# Fitting a minibinder to an I36 peptidase inhibitor

A protein surface built from strands and loops can place greasy side chains right beside polar and charged ones. A binder must cover the former while giving the latter either hydrogen-bond partners or access to water. This was the problem posed by a family I36 peptidase inhibitor from Actinoplanes campanulatus.

Target sequence: MAAVVGVSSPAFAIHQPDPFSCSWNRTFGSGDFLWLKILQTNPSAPWTPLCFVDAGSAWDLNVRSVVGLHTGNNAGIIGSDTVLWAFPKWHDDFTNYGTVRHLTIYS

Starting minibinder, 93 residues: MKIILEHNGKKIEEADVLKPPSARLEVGDREVEVEEEVLEDTDDVLILRYTDSNGRVVIVKIYKDEDDVSEEMLRDIARMLKFRVKRYLGKLQ

Modelled complex:
């Protein structure tokens, strides 16, 4: 009898690539990353990306000052204090989402 | 998929979650705990009642007709609407 190692599936969660990879993807774009556009006070760089990749759900986000969304090759649901929307792949906008609380990317 | 949130007999939010966002109900940063009751769950509609410990009530209506929405997506939308209800009621305090 082979030993059965108990396997608990980890909770599904999307994750945030490091800031360098995120900035590189925005500039040279592979399409795999979704990013929230975070408002900055610098008029020469009015926003910066906060990236997410891989399928899963982030239910306890507190990402403030979100002024846009780039979905790339990702469809899912975004939830903020003002928005609940099932976004399609390859969407890009400058919508004021405010504080984003939830993000799901589907496989 | 249309959603409607009602409080004290009045619509506090009405939106189609499959359309790009427009101005919608703003919620706060505090949550209150709520009890959930399913009032109706048919092929066409899901209606939920949320009641907090003070007896305040929000009704959530989700209209399923004409949308190609998976059961997984419906559950996620309902969970997000519960979150919005908790924070709407929390803002009212």
């Amino acid at each position: 009898m082979a030993a059965v190692v108990g396997v608990s599936s980890p909770a599904f969660a999307i994750h945030q690539p490091d800031p360098f990879s995120c900035s590189w993807n925005r500039t040279f774009g592979s399409g795999d990353f979704l990013w929230l556009k975070i408002l900055q006070t610098n008029p020469s760089a009015p926003w910066t990306p906060l990236c997410f990749v891989d399928a899963g759900s982030a239910w306890d986000l507190n990402v403030r000052s979100v002024v846009g969304l780039h979905t790339g090759n990702n469809a899912g649901i975004i939830g903020s204090d003002t928005v609940l929307w099932a976004f399609p792949k390859w969407h890009d906008d400058f919508t004021n989402y405010g504080t984003v609380r939830h993000l799901t990317i589907y496989s | 998929m249309k959603i409607i949130l009602e409080h004290n007999g009045k619509k506090i939010e009405e939106a189609d979650v499959l359309k790009p966002p427009s101005a919608r109900l703003e919620v706060g940063d505090r949550e209150v705990e709520v009890e959930e009751e399913v009032l109706e769950d048919t092929d066409d509609v899901l209606i939920l009642r949320y009641t907090d410990s003070n007896g305040r009530v929000v009704i959530v209506k989700i209209y399923k007709d004409e949308d190609d929405v998976s059961e997984e997506m419906l559950r996620d939308i309902a969970r997000m609407l519960k979150f919005r209800v908790k924070r709407y009621l929390g803002k009212l305090q």

All structures and binding effects described here were computed, and none was measured experimentally. Each design was made from, and compared with, the parent sequence, meaning the best one so far. Residues belong to the binder unless identified as the target's.

## 1. P20V, G28W and D29G

In the binder's loops, Pro20 rested on target Trp85, Gly28 had no steady partner, and Asp29 grazed target Arg101. The design ranked worse. Val20 only brushed the tryptophan, the other new residues found no lasting contact, and Glu26 left target Thr82. Looser loop packing may have been responsible.

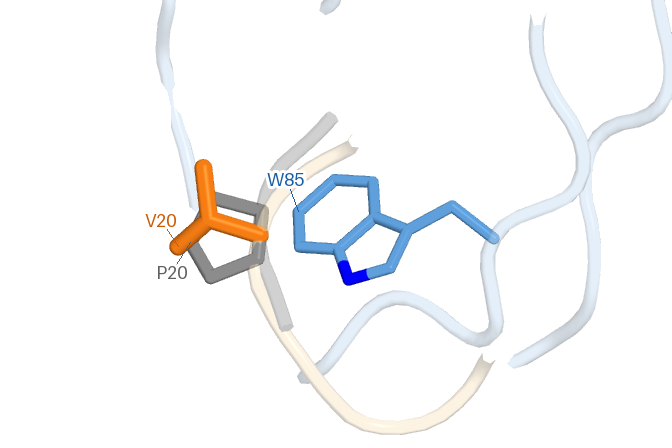
P20V beside target Trp85, with the old side chain gray, the new one orange and the target blue. Each close-up shows one of several predicted models, with close polar atoms joined by dashes; the text follows the consensus of the predictions, so the two can differ.

## 2. P20M, D29E and I77Y

Pro20 and Asp29, beside target Trp85 and Arg101, were replaced along with helix residue Ile77, which lightly touched target Ile77 and Leu84. Predicted affinity fell sharply. No reliable binding arrangement emerged, so contacts could not explain the loss.

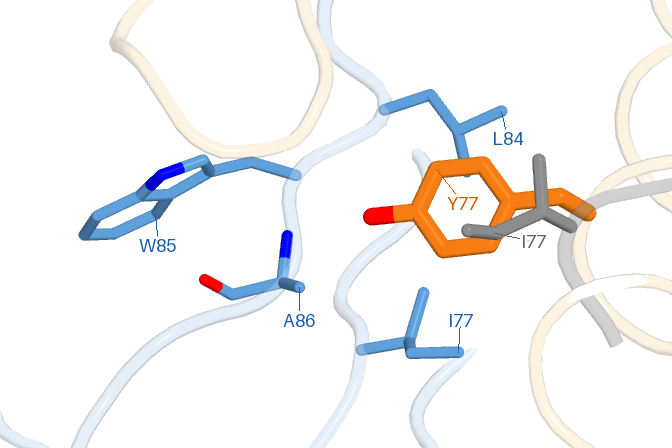
I77Y near target Ile77, Leu84, Trp85 and Ala86.

## 3. V27R and M73V

Val27 lay against target Asp81, their backbones hydrogen-bonded, while Met73 leaned on target Tyr106. The calculation strongly disfavored the pair. The binder could not be placed with confidence, leaving the cause open.

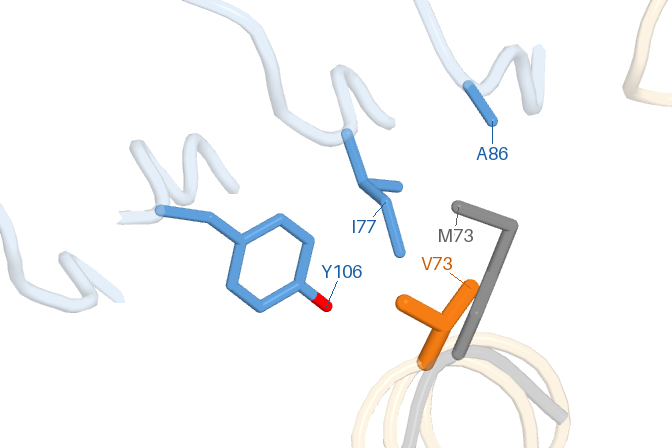
M73V near target Ile77, Ala86 and Tyr106.

## 4. M73Y and R79H

Both original helix residues met aromatic rings: Met73 touched target Tyr106, and Arg79 target Trp59. This design ranked far worse. Its position on the target was too uncertain to show what either new ring did.

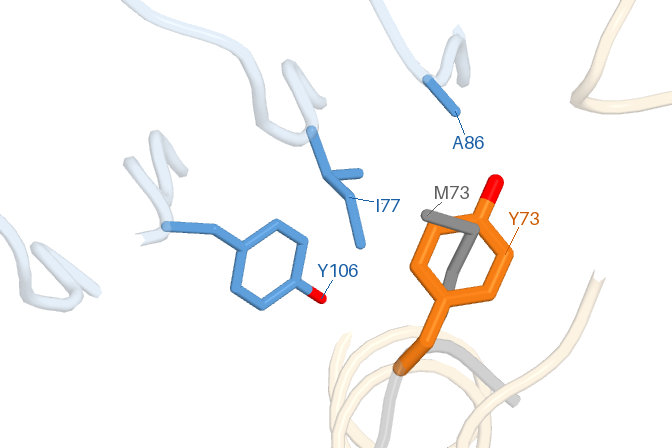
M73Y near target Ile77, Ala86 and Tyr106.

## 5. R75E, D76S and R79Y

Along the helix, Arg75 had no steady contact, Asp76 hydrogen-bonded to target Tyr106, and Arg79 lay on target Trp59. The modelled interaction got stronger, and all three replacements entered the parent sequence.

Glu75 now touched target Trp59. Ser76 nestled against target Ile77 and His102, hydrogen-bonding to that histidine and to target Thr104. Tyr79 covered target Trp59 and His102 and hydrogen-bonded to the backbone and side chain of target Asp60. The small serine plausibly let the helix settle closer, while tyrosine served both aromatic and polar neighbors, although their contributions were not separated.

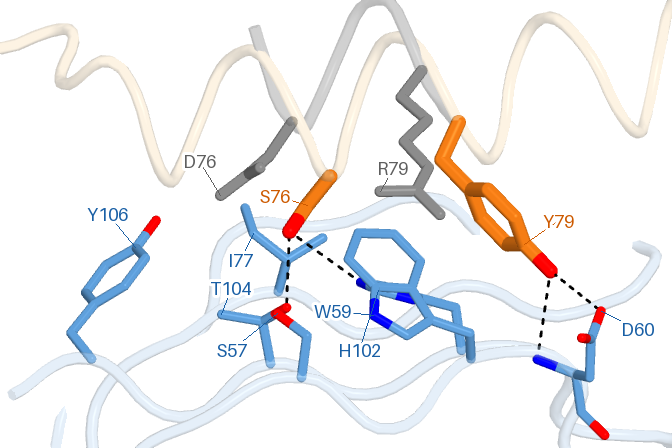
D76S and R79Y among target Trp59, Asp60, Ile77, His102, Thr104 and Tyr106.

## 6. I77W and F83Q

Binder Ile77 now fitted against target Ile77 and Leu84, and Phe83 against target Arg101. A much weaker binder was expected after these replacements. No dependable complex was obtained, so crowding by tryptophan and loss of the phenyl ring remained guesses.

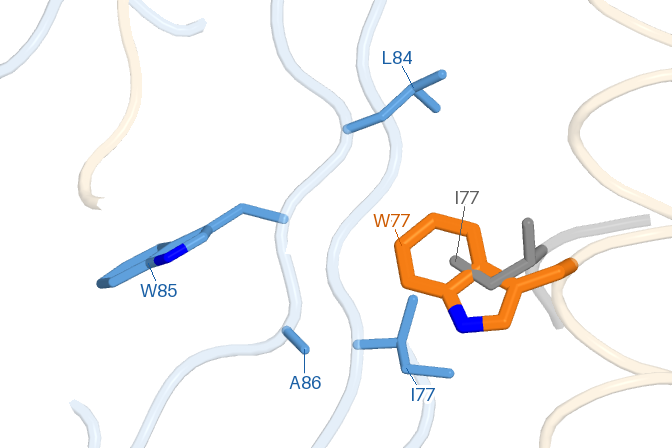
I77W near target Ile77, Leu84, Trp85 and Ala86.

## 7. S76N and Y79R

Ser76 hydrogen-bonded to target His102 and Thr104, and Tyr79 to target Asp60. Replacing them made predicted affinity fall steeply. Asn76 only skimmed the surface, and Arg79 kept just the contact with target Trp59. The lost hydrogen bonds probably mattered: both new residues could form such bonds in principle, but apparently lacked the geometry here.

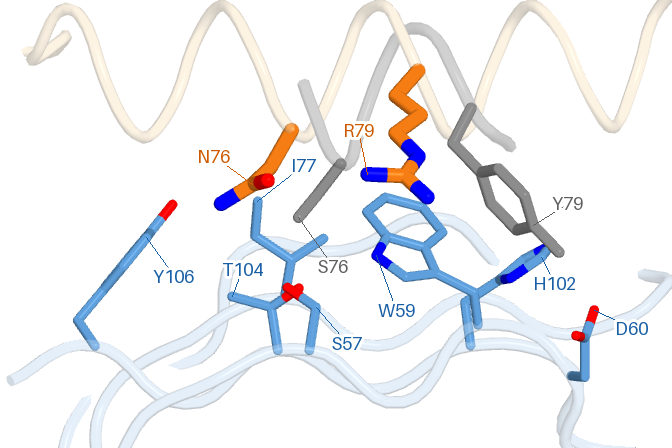
S76N and Y79R among target Trp59, Asp60, His102 and Thr104.

## 8. E72A, I77Y and R87T

Glu72 touched target Thr104 and Tyr106, binder Ile77 met target Ile77 and Leu84, and Arg87 sat near the similarly charged target Arg101. The modelled interaction got much weaker. Ala72 and Thr87 made no steady contacts. Tyr77 kept its neighbors and hydrogen-bonded to the backbone of target Ala86, but Val17 lost target Leu84. Lost packing seemingly outweighed both the new bond and any relief of repulsion.

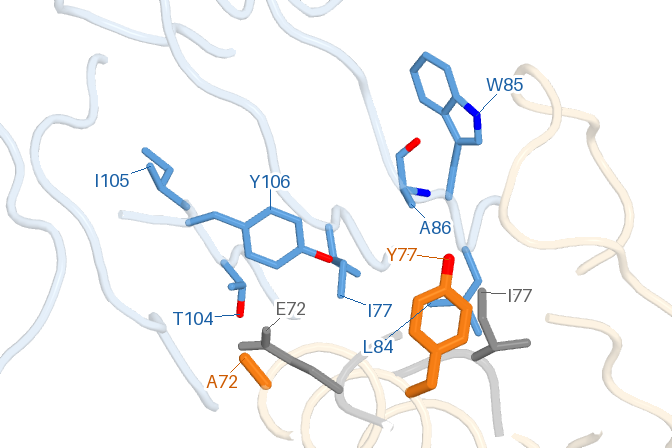
I77Y and E72A with target Ile77, Leu84, Ala86, Thr104 and Tyr106.

## 9. P20I, L74V and Y79R

Pro20 by now only grazed target Trp85, Leu74 had no steady partner, and Tyr79 engaged target Trp59, Asp60 and His102. The combination was heavily disfavored by the calculation. It gave no trustworthy pose, though it shared the removal of Tyr79 with design 7.

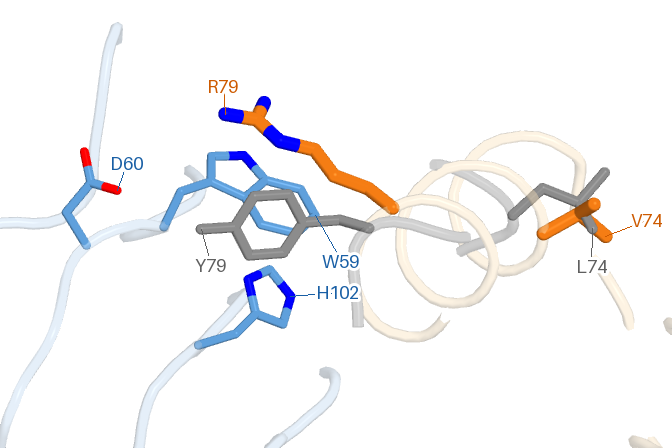
Y79R and L74V with target Trp59, Asp60 and His102.

## 10. K19E, E75K and Y79E

The Lys19 backbone hydrogen-bonded to target Trp85, while Glu75 and Tyr79 both touched target Trp59. Predicted affinity fell. Those contacts survived, but Glu79 lacked the tyrosine's links to target His102 and Asp60, the likeliest cause.

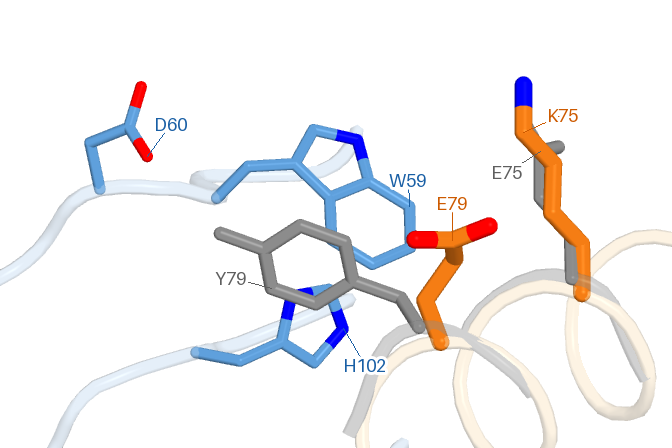
Y79E and E75K with target Trp59, Asp60 and His102.

## 11. P20Y and P21L

Pro20 brushed target Trp85, and Pro21 sat among target Val83, Trp85, Thr95 and Tyr97. The result ranked far worse. The binder shifted, with both new residues making only glancing contact. Ala23 and Leu25 paired with the target backbone, while Val17 and Lys19 lost their hydrogen bonds. One or both rigid prolines may have kept the loop aligned.

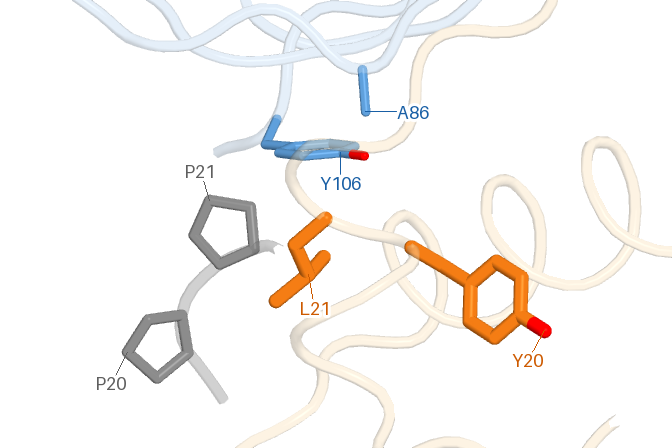
P21L and P20Y near target Ala86 and Tyr106, with the old binder laid onto the new pose.

## 12. S76N, I77N and F83L

Ser76 bonded to target His102 and Thr104, binder Ile77 covered target Ile77 and Leu84, and Phe83 met target Arg101. There was a large fall in predicted affinity. The binding geometry was unresolved, although a polar asparagine at position 77 would plausibly suit its greasy neighbors poorly.

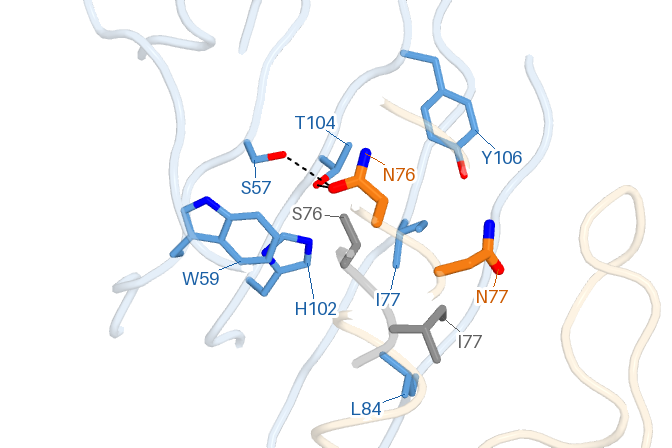
S76N and I77N among target Ile77, Leu84, His102 and Thr104.

## 13. V17I and R87Y

Val17 touched target Leu84 and paired with the backbone of target Ala86, while Arg87 lay near target Arg101. The calculation disfavored this design. Ile17 preserved the valine's contacts and Tyr87 found none, but binder Ile77 lost target Leu84, and Glu72 lost target Tyr106. The larger isoleucine may have nudged the helix aside.

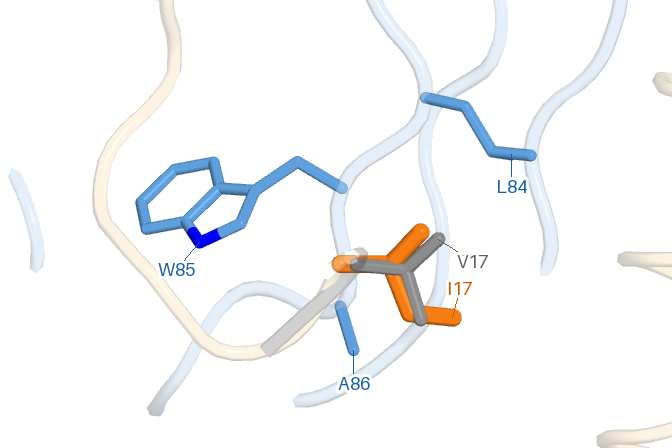
V17I beside target Leu84, Trp85 and Ala86.

## 14. H7V and A23V

His7, in a binder strand, had no steady target contact, and loop residue Ala23 just reached target Thr82. Predicted affinity rose, and both replacements were carried forward. Val23 sat firmly against the threonine, perhaps filling a small gap. Val7 still made no contact, though an effect through the binder's fold could not be excluded.

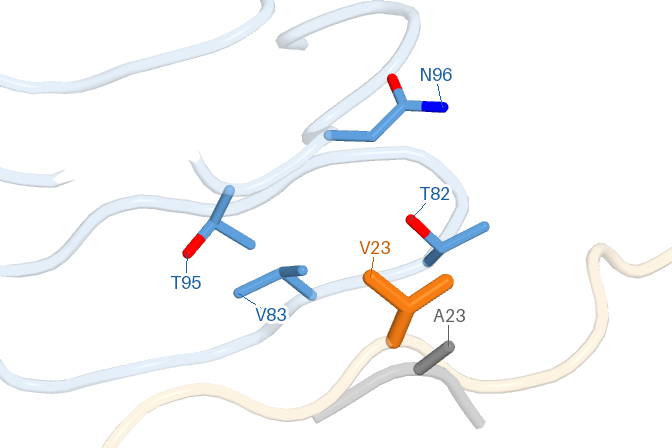
A23V beside target Thr82, Val83, Thr95 and Asn96.

## 15. K19W, P20M and E72Y

Lys19 bonded through its backbone to target Trp85, which Pro20 grazed, and Glu72 touched target Thr104 and Tyr106. This was expected to be a far weaker binder. The loop contacts persisted, while Tyr72 kept only target Tyr106. That modest difference did not explain so large a loss.

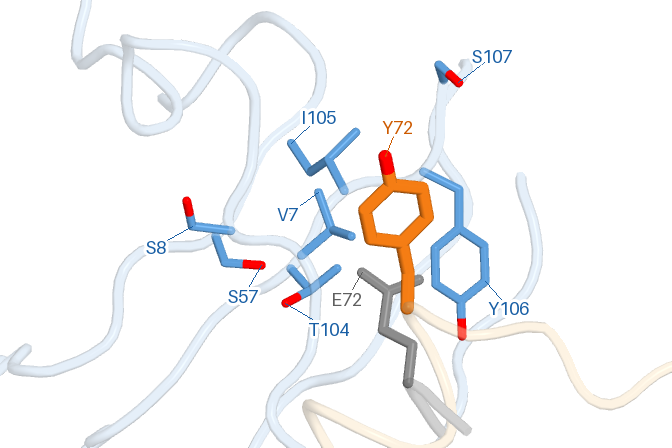
E72Y near target Ser57, Thr104 and Tyr106.

## 16. R24H and M73Y

Arg24 shared a backbone hydrogen bond with target Thr82, and Met73 lay across target Ile77 and Tyr106. The modelled interaction became far weaker. Yet those contacts remained, and His24 added packing against target Thr82 and Val83, so the interface offered no clear explanation.

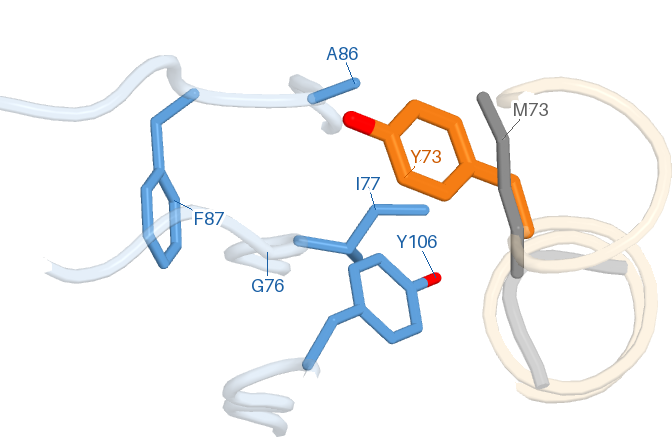
M73Y among target Ile77, Ala86, Phe87 and Tyr106.

## 17. E26Q, M73K and M80Y

Glu26 touched target Thr82, Met73 target Ile77 and Tyr106, and Met80 target Gly79, Leu84, Arg101 and His102. The design ranked much worse, with no convincing placement. A rigid ring at position 80 or a charge at 73 may have fitted poorly where flexible, nonpolar methionine had been.

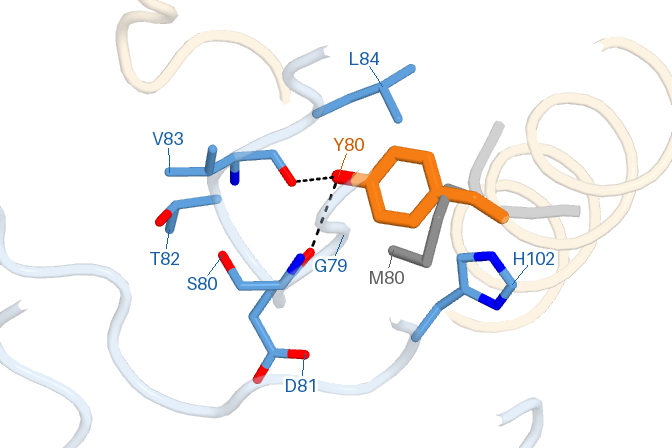
M80Y near target Gly79, Leu84 and His102.

## 18. P20G and F83W

Pro20 made only light contact with target Trp85, while Phe83 rested on target Arg101. The calculation favored the pair, and both joined the parent sequence. Trp83 spanned target Asp81 and Arg101. Gly20 stayed marginal, but Pro21 regained target Thr95 and Tyr97 as Lys19 lost its hydrogen bond. The broader ring, a more flexible loop, or both could have helped.

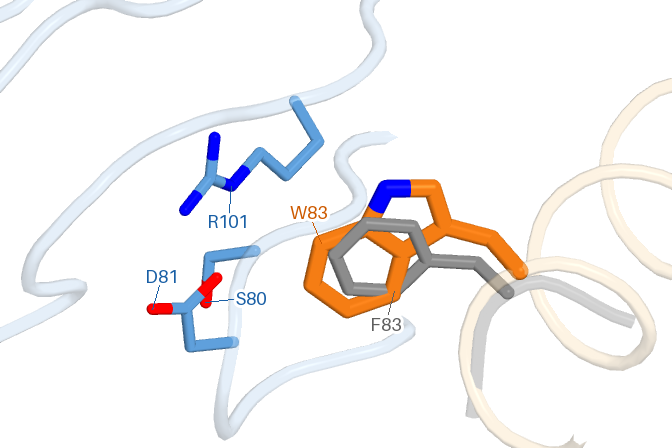
F83W beside target Ser80, Asp81 and Arg101.

## 19. E72W and R84Y

Glu72 touched target Tyr106, and Arg84 hydrogen-bonded to the backbone of target Asp81. Predicted affinity was essentially unchanged, so the parent sequence stayed. Trp72 spread over target Ala55, Gly56, Thr104 and Tyr106 and hydrogen-bonded to target Ser57, while Tyr84 bonded to the backbones of target Ser80 and Val83. Packing lost at Pro21 and Met73 may have offset these gains.

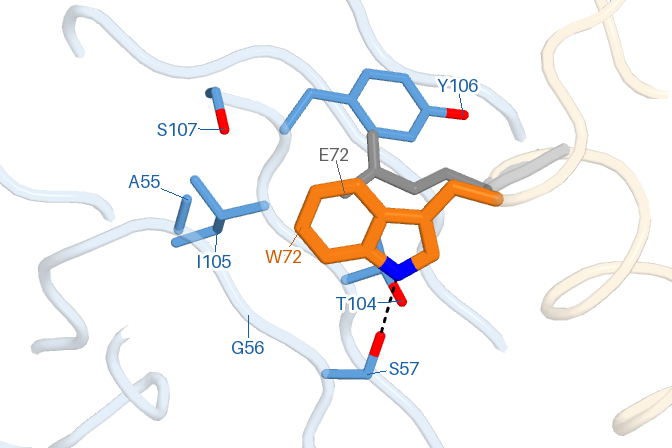
E72W among target Ala55, Gly56, Ser57, Thr104 and Tyr106.

## What this target wants from a binder

Design 18 was the best overall, ranking far better than the start, with a confidently predicted interface. It carried H7V, P20G, A23V, R75E, D76S, R79Y and F83W.

Final sequence: MKIILEVNGKKIEEADVLKGPSVRLEVGDREVEVEEEVLEDTDDVLILRYTDSNGRVVIVKIYKDEDDVSEEMLESIAYMLKWRVKRYLGKLQ

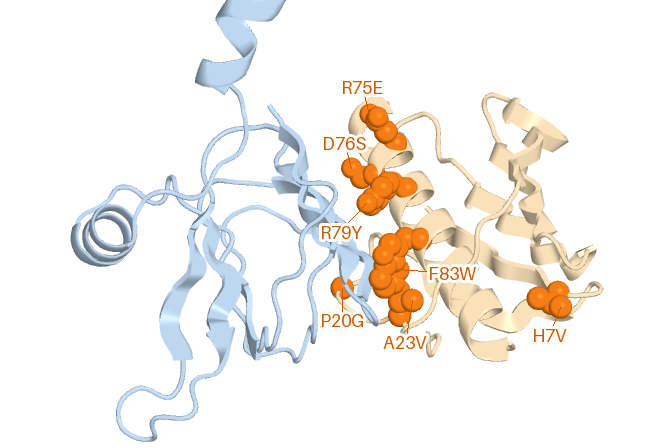
The final complex, with the target pale blue, the binder pale orange and side chains that differ from the start as orange spheres.

The predictions favored a helix with small, polar Ser76 facing target His102 and Thr104, and Tyr79 offering a ring to target Trp59 and a hydroxyl to target Asp60. Nonpolar Met73, Ile77, Met80 and Leu81 covered the patch around target Ile77 and Leu84, while the broad ring of Trp83 lay on target Asp81 and Arg101. In the loop, they favored compact residues: Val17 at target Leu84 and Ala86, Pro21 at target Trp85, and Val23 at target Thr82.

The calculations disfavored designs with aromatic rings at positions 73, 77 or 80, asparagine at 76, a charged residue in place of Tyr79, or both loop prolines removed. Because replacements always came in groups, these preferences remained inferences, and added contacts alone did not guarantee higher predicted affinity.